# Nanobody mutations against a helical site on dephospho-CoA kinase

A surface that mixes charged and nonpolar side chains poses a chemical problem: a binder must cover the oily patches without burying charges that have no partner. The largely helical site on dephospho-CoA kinase from Butyricicoccus presented such a surface to a nanobody (VHH).

Target sequence: MKILGLTGGSGTGKSAASTAFASLGCAVIDADASYRALCDTCTPMLEEIQSVFFDVLSSDGKLDRKKLGAIVFADPDKLLQLNAITHPYIRQAAREAFAAYEQEGYALCIYDAPVLFEGGMETLCDKTCAVLANRETRIARIMGRDSITREYAALRIDAQPDDAFYRARCNYFIQNDADLDTLYAQVRRIYDDILR

Starting nanobody: QVQLQESGGGLVQAGGSLRLSCAASGRTFGIKAMGWFRQAPGTEREFVAAILISKGKPYYADSVKGRFTISIDKAKNTVYLQMNSLKPEDTAVYYCAAEFLTLSGEFESYWGQGTQVTVSS

Predicted complex (target, then binder):
Amino acid sequence: MKILGLTGGSGTGKSAASTAFASLGCAVIDADASYRALCDTCTPMLEEIQSVFFDVLSSDGKLDRKKLGAIVFADPDKLLQLNAITHPYIRQAAREAFAAYEQEGYALCIYDAPVLFEGGMETLCDKTCAVLANRETRIARIMGRDSITREYAALRIDAQPDDAFYRARCNYFIQNDADLDTLYAQVRRIYDDILR
Amino acid sequence: QVQLQESGGGLVQAGGSLRLSCAASGRTFGIKAMGWFRQAPGTEREFVAAILISKGKPYYADSVKGRFTISIDKAKNTVYLQMNSLKPEDTAVYYCAAEFLTLSGEFESYWGQGTQVTVSS
């Protein structure tokens, strides 16, 4: 089974691209949902986090991501410690899901991760794809999605990696400035190429 | 969490000036942007100004362009809002905000307690 890492910034329409891959029969892993599940259920990970960070579990024994965020964002060394604890568990969960989908007969699995490179998870993938869109398209989509001003949407875009960041790092690119038919055609070409 | 401490609010005559300050402490690593929002009674909170930390790039709402200036002292993790040519319409509670980008690719906003600005005619 091949693994395609799918990434992109706010307002590029990465979710629509993920849906398009799923419509071709791809398996899809939501990397953020996978991490949330680990925070709720992965006792070994929670024990390691608790041994380094005090008072980060909620009353039900699940990881309180807000409490943990408050601690680790105050100290860059603590954030590095958290990542060193969590990354092995995130990688293992991804590999287990890949093995399960391969056993089910899937030819291609999409690892859907908004912060693919920032989290170092591109190493799990055979190929990577960035969903891109022009600045005006992204601004309009973010304004509609988040109910914020044009200027604030522009700030959020400018706080994220630019197109050059993705063009230097990805194997494939989807330009999502047109209609759904154009998006699906680009997805189909990538699907056919990676499975060739 | 980041702790945001606002100061500099008060009562001022129309046409006057105020300078707001917001000091970030506790969590200062990973802040992408800092800025100001305001809320008048019976209205929704609205964007005023923000600054992108990495580039020092300012962003302004149209209603304050040319009258307000945002700046940052990165060494102190403190943003300033210089408010000139104040109008009664600028009367609101002004909230400091800090923006973080999460591992899920979502922005997370943290807010101060707010400082009252009142502009009398």

All structures, and every verdict on whether a mutation strengthened, weakened or maintained binding, came from computation rather than experiment. Each mutant was made from, and compared with, the best design up to that point, called the template. Residues were numbered sequentially along each chain, without an antibody numbering scheme, and all mutations were in the binder.

## The three binding loops

The first mutant changed G to R at position 30 in CDR1, where the glycine had no consistent contact with the target. Predicted affinity was essentially unchanged, and the starting design remained the template. The arginine lay against target F73 and L79, while binder R27 lost its contact with F73 and several other contacts shifted. The loop may have exchanged one set of interactions for another of similar worth.

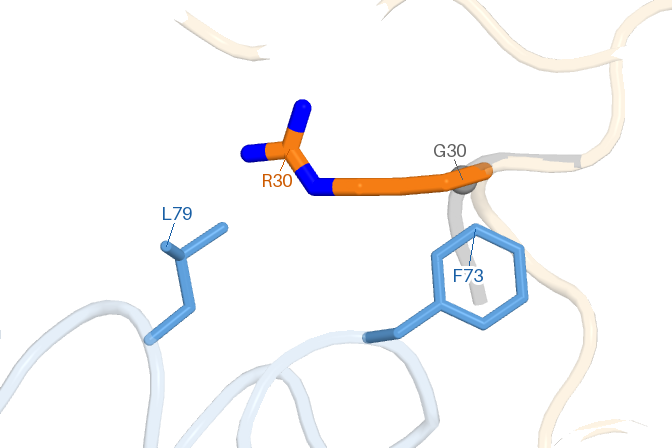
G to R at position 30 beside target F73 and L79, with the old side chain in gray, the new one in orange and target residues in blue. The close-ups each come from a single predicted structure, whose polar contacts are dashed; the text goes by what most predictions agree on, which may be fewer bonds.

The next mutant combined Y to T at position 59 in CDR2 with L to F at position 103 in CDR3. The tyrosine had rested on target A154 and L155 and hydrogen-bonded to D158, and the leucine had touched target V115. The pair came out far behind in the prediction and was discarded. T59 reached only target E151, F103 lay against target Y35, and the salt bridge from binder K65 to target E151 disappeared. Threonine was probably too short to stand in for tyrosine, although the loss could not be assigned to either mutation alone.

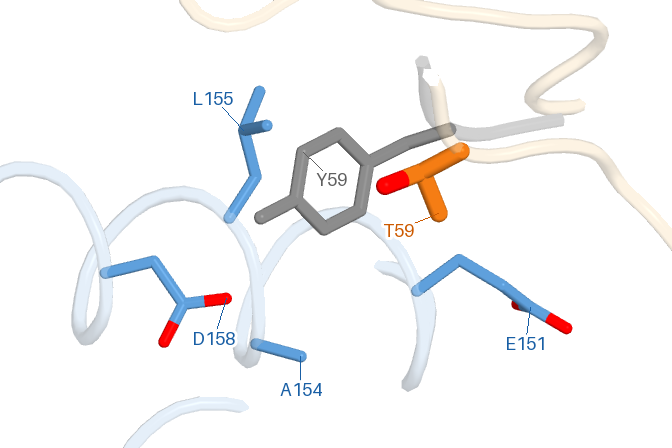
Y to T at position 59, with target E151, A154, L155 and D158.

A single mutation, Y to R at position 59, replaced the same tyrosine at target A154, L155 and D158. The result was a large predicted loss, so the tyrosine stayed. Arginine still touched A154 and L155 and formed a salt bridge with D158, but it brought a positive charge near target R135, and the bridge from binder K65 to E151 was again lost. Binder K57 already paired with D158 close to R135, so another cation there may have been a poor exchange for a neutral ring and its hydroxyl.

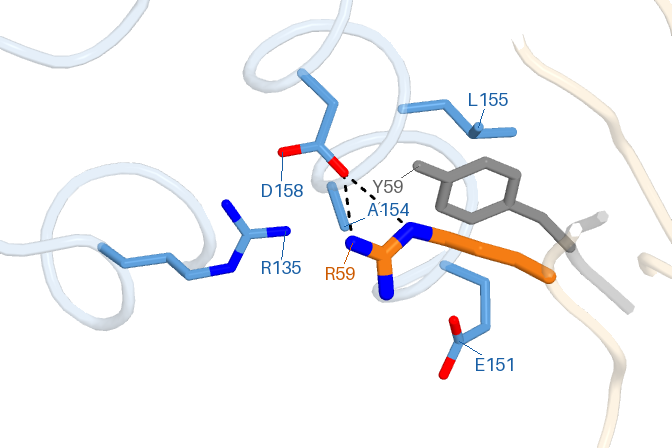
Y to R at position 59, with target R135, E151, A154, L155 and D158.

In CDR3, G to N at position 105 altered a residue that had only grazed target S10, P114 and V115. The mutation was predicted to be harmless but brought no advantage, and it was not kept. N105 made a backbone hydrogen bond to target S10 and a hydrogen bond to Q160, and binder S104 gained one to target D32. Polar groups give up bonds to water when they pair in an interface, which may explain why these additions yielded no net benefit.

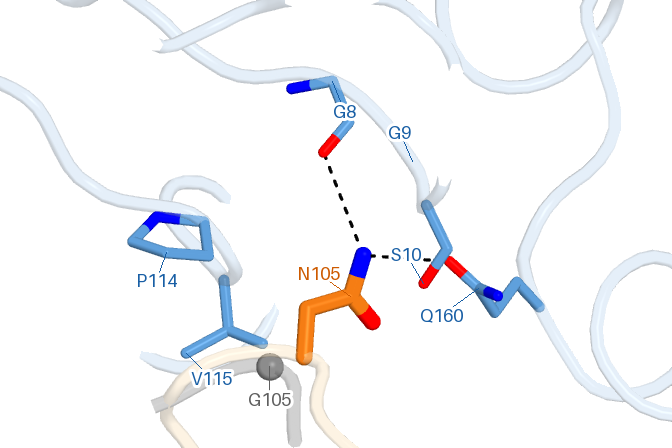
G to N at position 105, with target G8, G9, S10, P114, V115 and Q160.

In CDR1, F to A at position 29 replaced a ring that had leaned on target P76 and L79. The mutant drew level with the template in the prediction and was not carried forward. Alanine made only glancing contact with target F73 and A74. The ring's packing therefore seemed to contribute little, despite its size and its nonpolar partners.

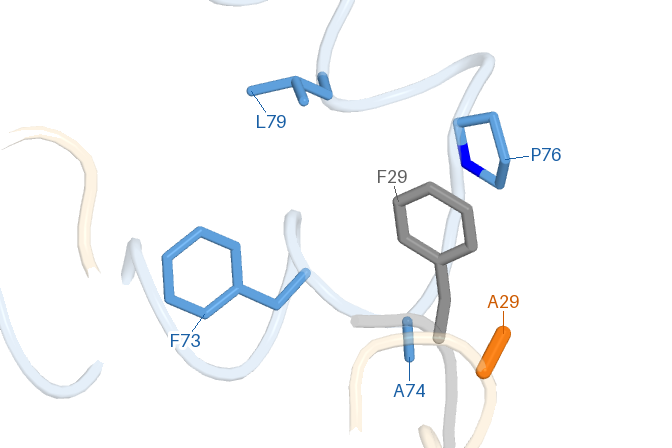
F to A at position 29, with target F73, A74, P76 and L79.

The mutation E to T at position 106 changed a CDR3 residue with no lasting partner on the target. Predicted binding stayed about the same, as did the template. Threonine found no lasting partner either, consistent with a side chain that played little part in the interface.

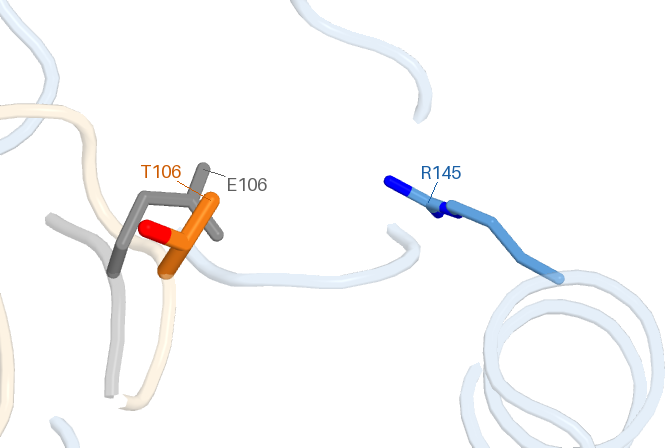
E to T at position 106, with target R145.

## The helix around target L155

The mutation A to F at position 33 enlarged a CDR1 residue that had touched only target L155. Predicted affinity increased, and this mutant became the template. The phenylalanine spread across target Y152, L155, R156 and A159. Binder F47 and L52 also gained contact with L155, although binder R27 lost contact with target A74. Residues three or four apart share a face of a helix, and the ring probably filled space over this face that alanine had left open.

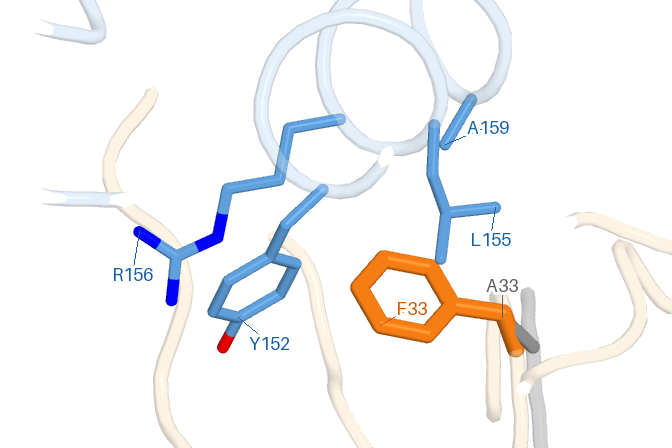
A to F at position 33, with target Y152, L155, R156 and A159.

On the template carrying F33, Y to M at position 59 replaced the tyrosine that lay against target A154, L155 and D158 and hydrogen-bonded to the aspartate. This mutation was predicted to be harmful and was dropped. Methionine touched target E151, A154 and L155 but no longer engaged D158. Nonpolar contact alone appeared insufficient. Like threonine and arginine, methionine lacked the combination of a flat ring and a hydroxyl able to reach D158.

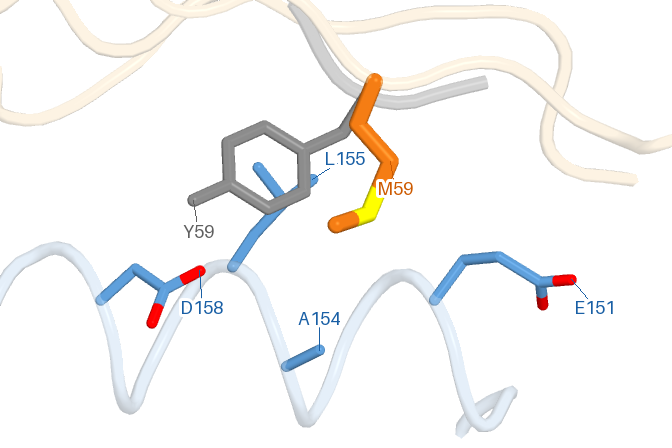
Y to M at position 59, with target E151, A154, L155 and D158.

## The surface around target F73 and the CDR3 contacts

In CDR1, G to M at position 26 added a side chain where glycine had just brushed target A74. The mutant came out ahead in the prediction and became the template, now carrying M26 and F33. Methionine settled against A74. Elsewhere, binder V2 gained packing and a backbone-to-backbone hydrogen bond with target A70, and binder K32 reached target A159. The benefit may have come both from covering a small nonpolar spot and from better seating of the nanobody's N terminus.

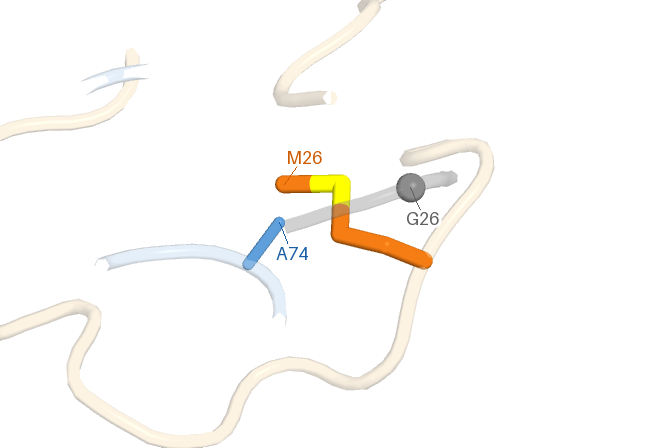
G to M at position 26 beside target A74, with the old binder laid onto the new pose.

Two conservative mutations came together, L to I at position 101 and E to D at position 108. The leucine had skimmed target F73 and Q160, and the glutamate had rested against target K66. There was neither a predicted gain nor a loss, and the template was retained. I101 made firmer contact with Q160, whereas the shorter D108 had no consistent partner. Binder V2 lost its interactions with target A70, which binder Q1 now touched, and binder T102 left F73. Small gains and losses may have cancelled.

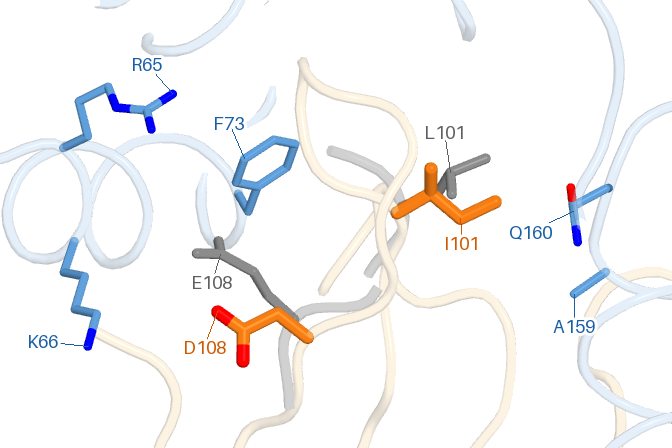
L to I at position 101 and E to D at position 108, with target R65, K66, F73, A159 and Q160.

Another CDR3 mutant paired T to N at position 102 with L to Q at position 103. In the template, the threonine lay on target F73, and the leucine made only faint contact with target N83 and V115. Together the mutations gave a predicted gain, and both joined the template. N102 merely grazed F73 and V115, but Q103 hydrogen-bonded to target Y35 and N83 and lay against Y35. Binder S104 also gained a hydrogen bond to target D32. The glutamine amide, which can both donate and accept hydrogen bonds, plausibly suited these polar neighbours better than leucine did, but neither mutation was examined alone.

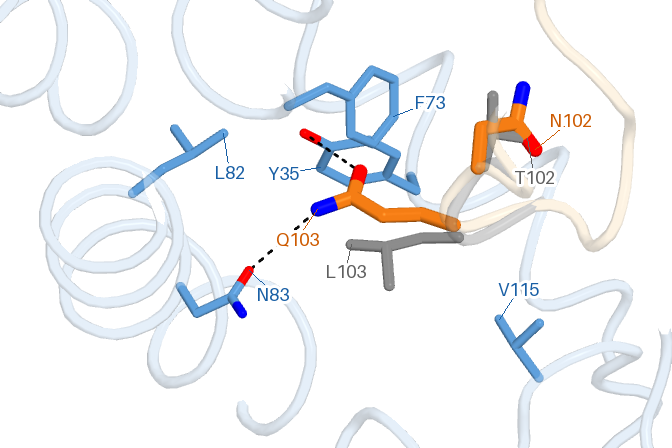
T to N at position 102 and L to Q at position 103, with target Y35, F73, L82, N83 and V115.

## The patch from target Y152 to Q160

One mutant combined F to E at position 33 with S to Q at position 109. The phenylalanine had covered target Y152, L155, R156 and A159, and the serine had made a backbone hydrogen bond to target K66. Predicted affinity decreased sharply, and neither mutation was kept. E33 touched only L155 and formed no salt bridge with R156, while Q109 hydrogen-bonded to Y152 in place of K66. Binder V2 and F47 also lost contacts. Exchanging the ring for a charge on a largely nonpolar patch was a likely cause, though position 109 may have contributed.

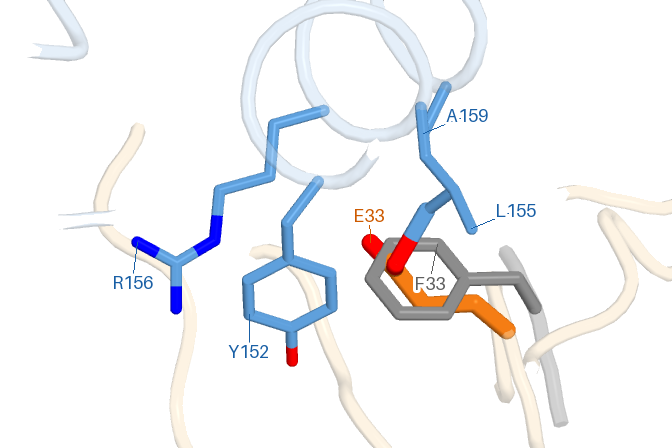
F to E at position 33, with target Y152, L155, R156 and A159.

The single mutation F to R at position 33 put the opposite charge in place of the ring over target Y152, L155, R156 and A159. It fell far behind the template in the prediction, and F33 was retained. Arginine touched Y152 and L155 and hydrogen-bonded to Y152, but its charge sat near that of target R156. Binder F47 and L52 both lost contact with L155. Repulsion may have added to the penalty, but the simplest reading of alanine, glutamate and arginine together was that none covered this helix face as phenylalanine did.

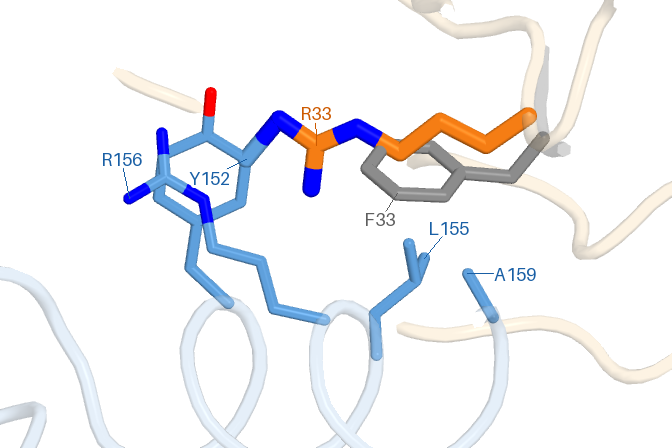
F to R at position 33, with target Y152, L155, R156 and A159.

In CDR2, L to V at position 52 shortened a side chain that had rested on target L155, D158 and A159. A predicted loss followed, and the leucine stayed. Valine scarcely reached those residues. Binder F33 also lost contact with A159, and binder Q103 lost its hydrogen bond to target N83, while binder A50 and K55 gained contacts. Since both residues were nonpolar, reach and shape probably accounted for the difference.

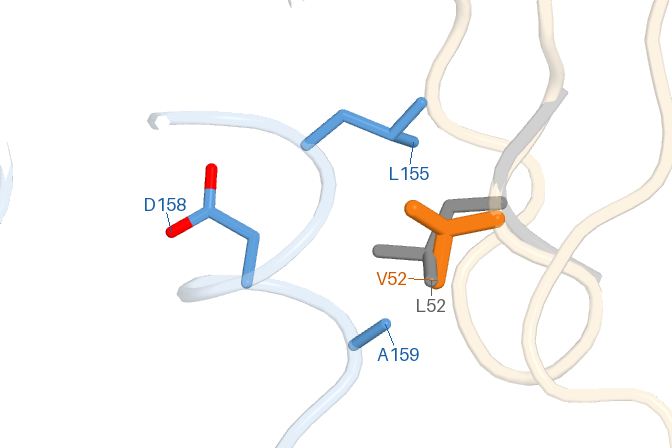
L to V at position 52, with target L155, D158 and A159.

In CDR3, F to N at position 107 replaced a ring lying across target R156, A159 and Q160. The mutant came out behind in the prediction and was set aside. Asparagine retained only the contact with R156, and binder E99 no longer packed against target Y152. The small amide presumably could not supply the broad surface that the ring had offered to these side chains.

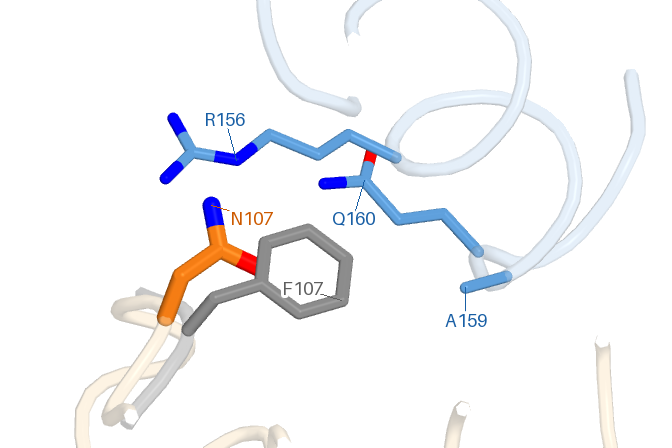
F to N at position 107, with target R156, A159 and Q160.

## The interface as a whole

The best design carried G to M at position 26, A to F at position 33, T to N at position 102 and L to Q at position 103. It came out far ahead of the starting nanobody in the prediction, and its interface was modelled with confidence.

Final nanobody: QVQLQESGGGLVQAGGSLRLSCAASMRTFGIKFMGWFRQAPGTEREFVAAILISKGKPYYADSVKGRFTISIDKAKNTVYLQMNSLKPEDTAVYYCAAEFLNQSGEFESYWGQGTQVTVSS

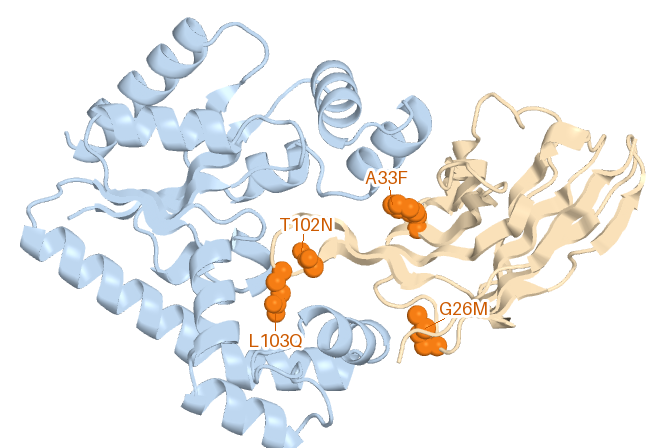
The final complex, with the target in pale blue, the binder in pale orange and the side chains that differ from the start as orange spheres.

The predictions chiefly favored large, uncharged side chains over the target stretch from Y152 to Q160. On the binder, this meant phenylalanine at positions 33 and 107, the reach of leucine at position 52, and a tyrosine at position 59 that could both pack and hydrogen-bond to target D158. Salt bridges from binder K57, K65 and E99 surrounded this patch, although those residues were never mutated. Elsewhere, the predictions favored methionine at position 26 against target A74, and the pair N102 and Q103, with the glutamine bonded to target Y35 and N83.

Binder positions 29, 30, 101, 105, 106 and 108 tolerated the mutations tried without predicted benefit, even where new contacts appeared. The changes to avoid, by these predictions, were shrinking the side chains over the main patch, giving up the tyrosine at position 59, and replacing rings with charged residues, particularly with arginine near target R135 or R156.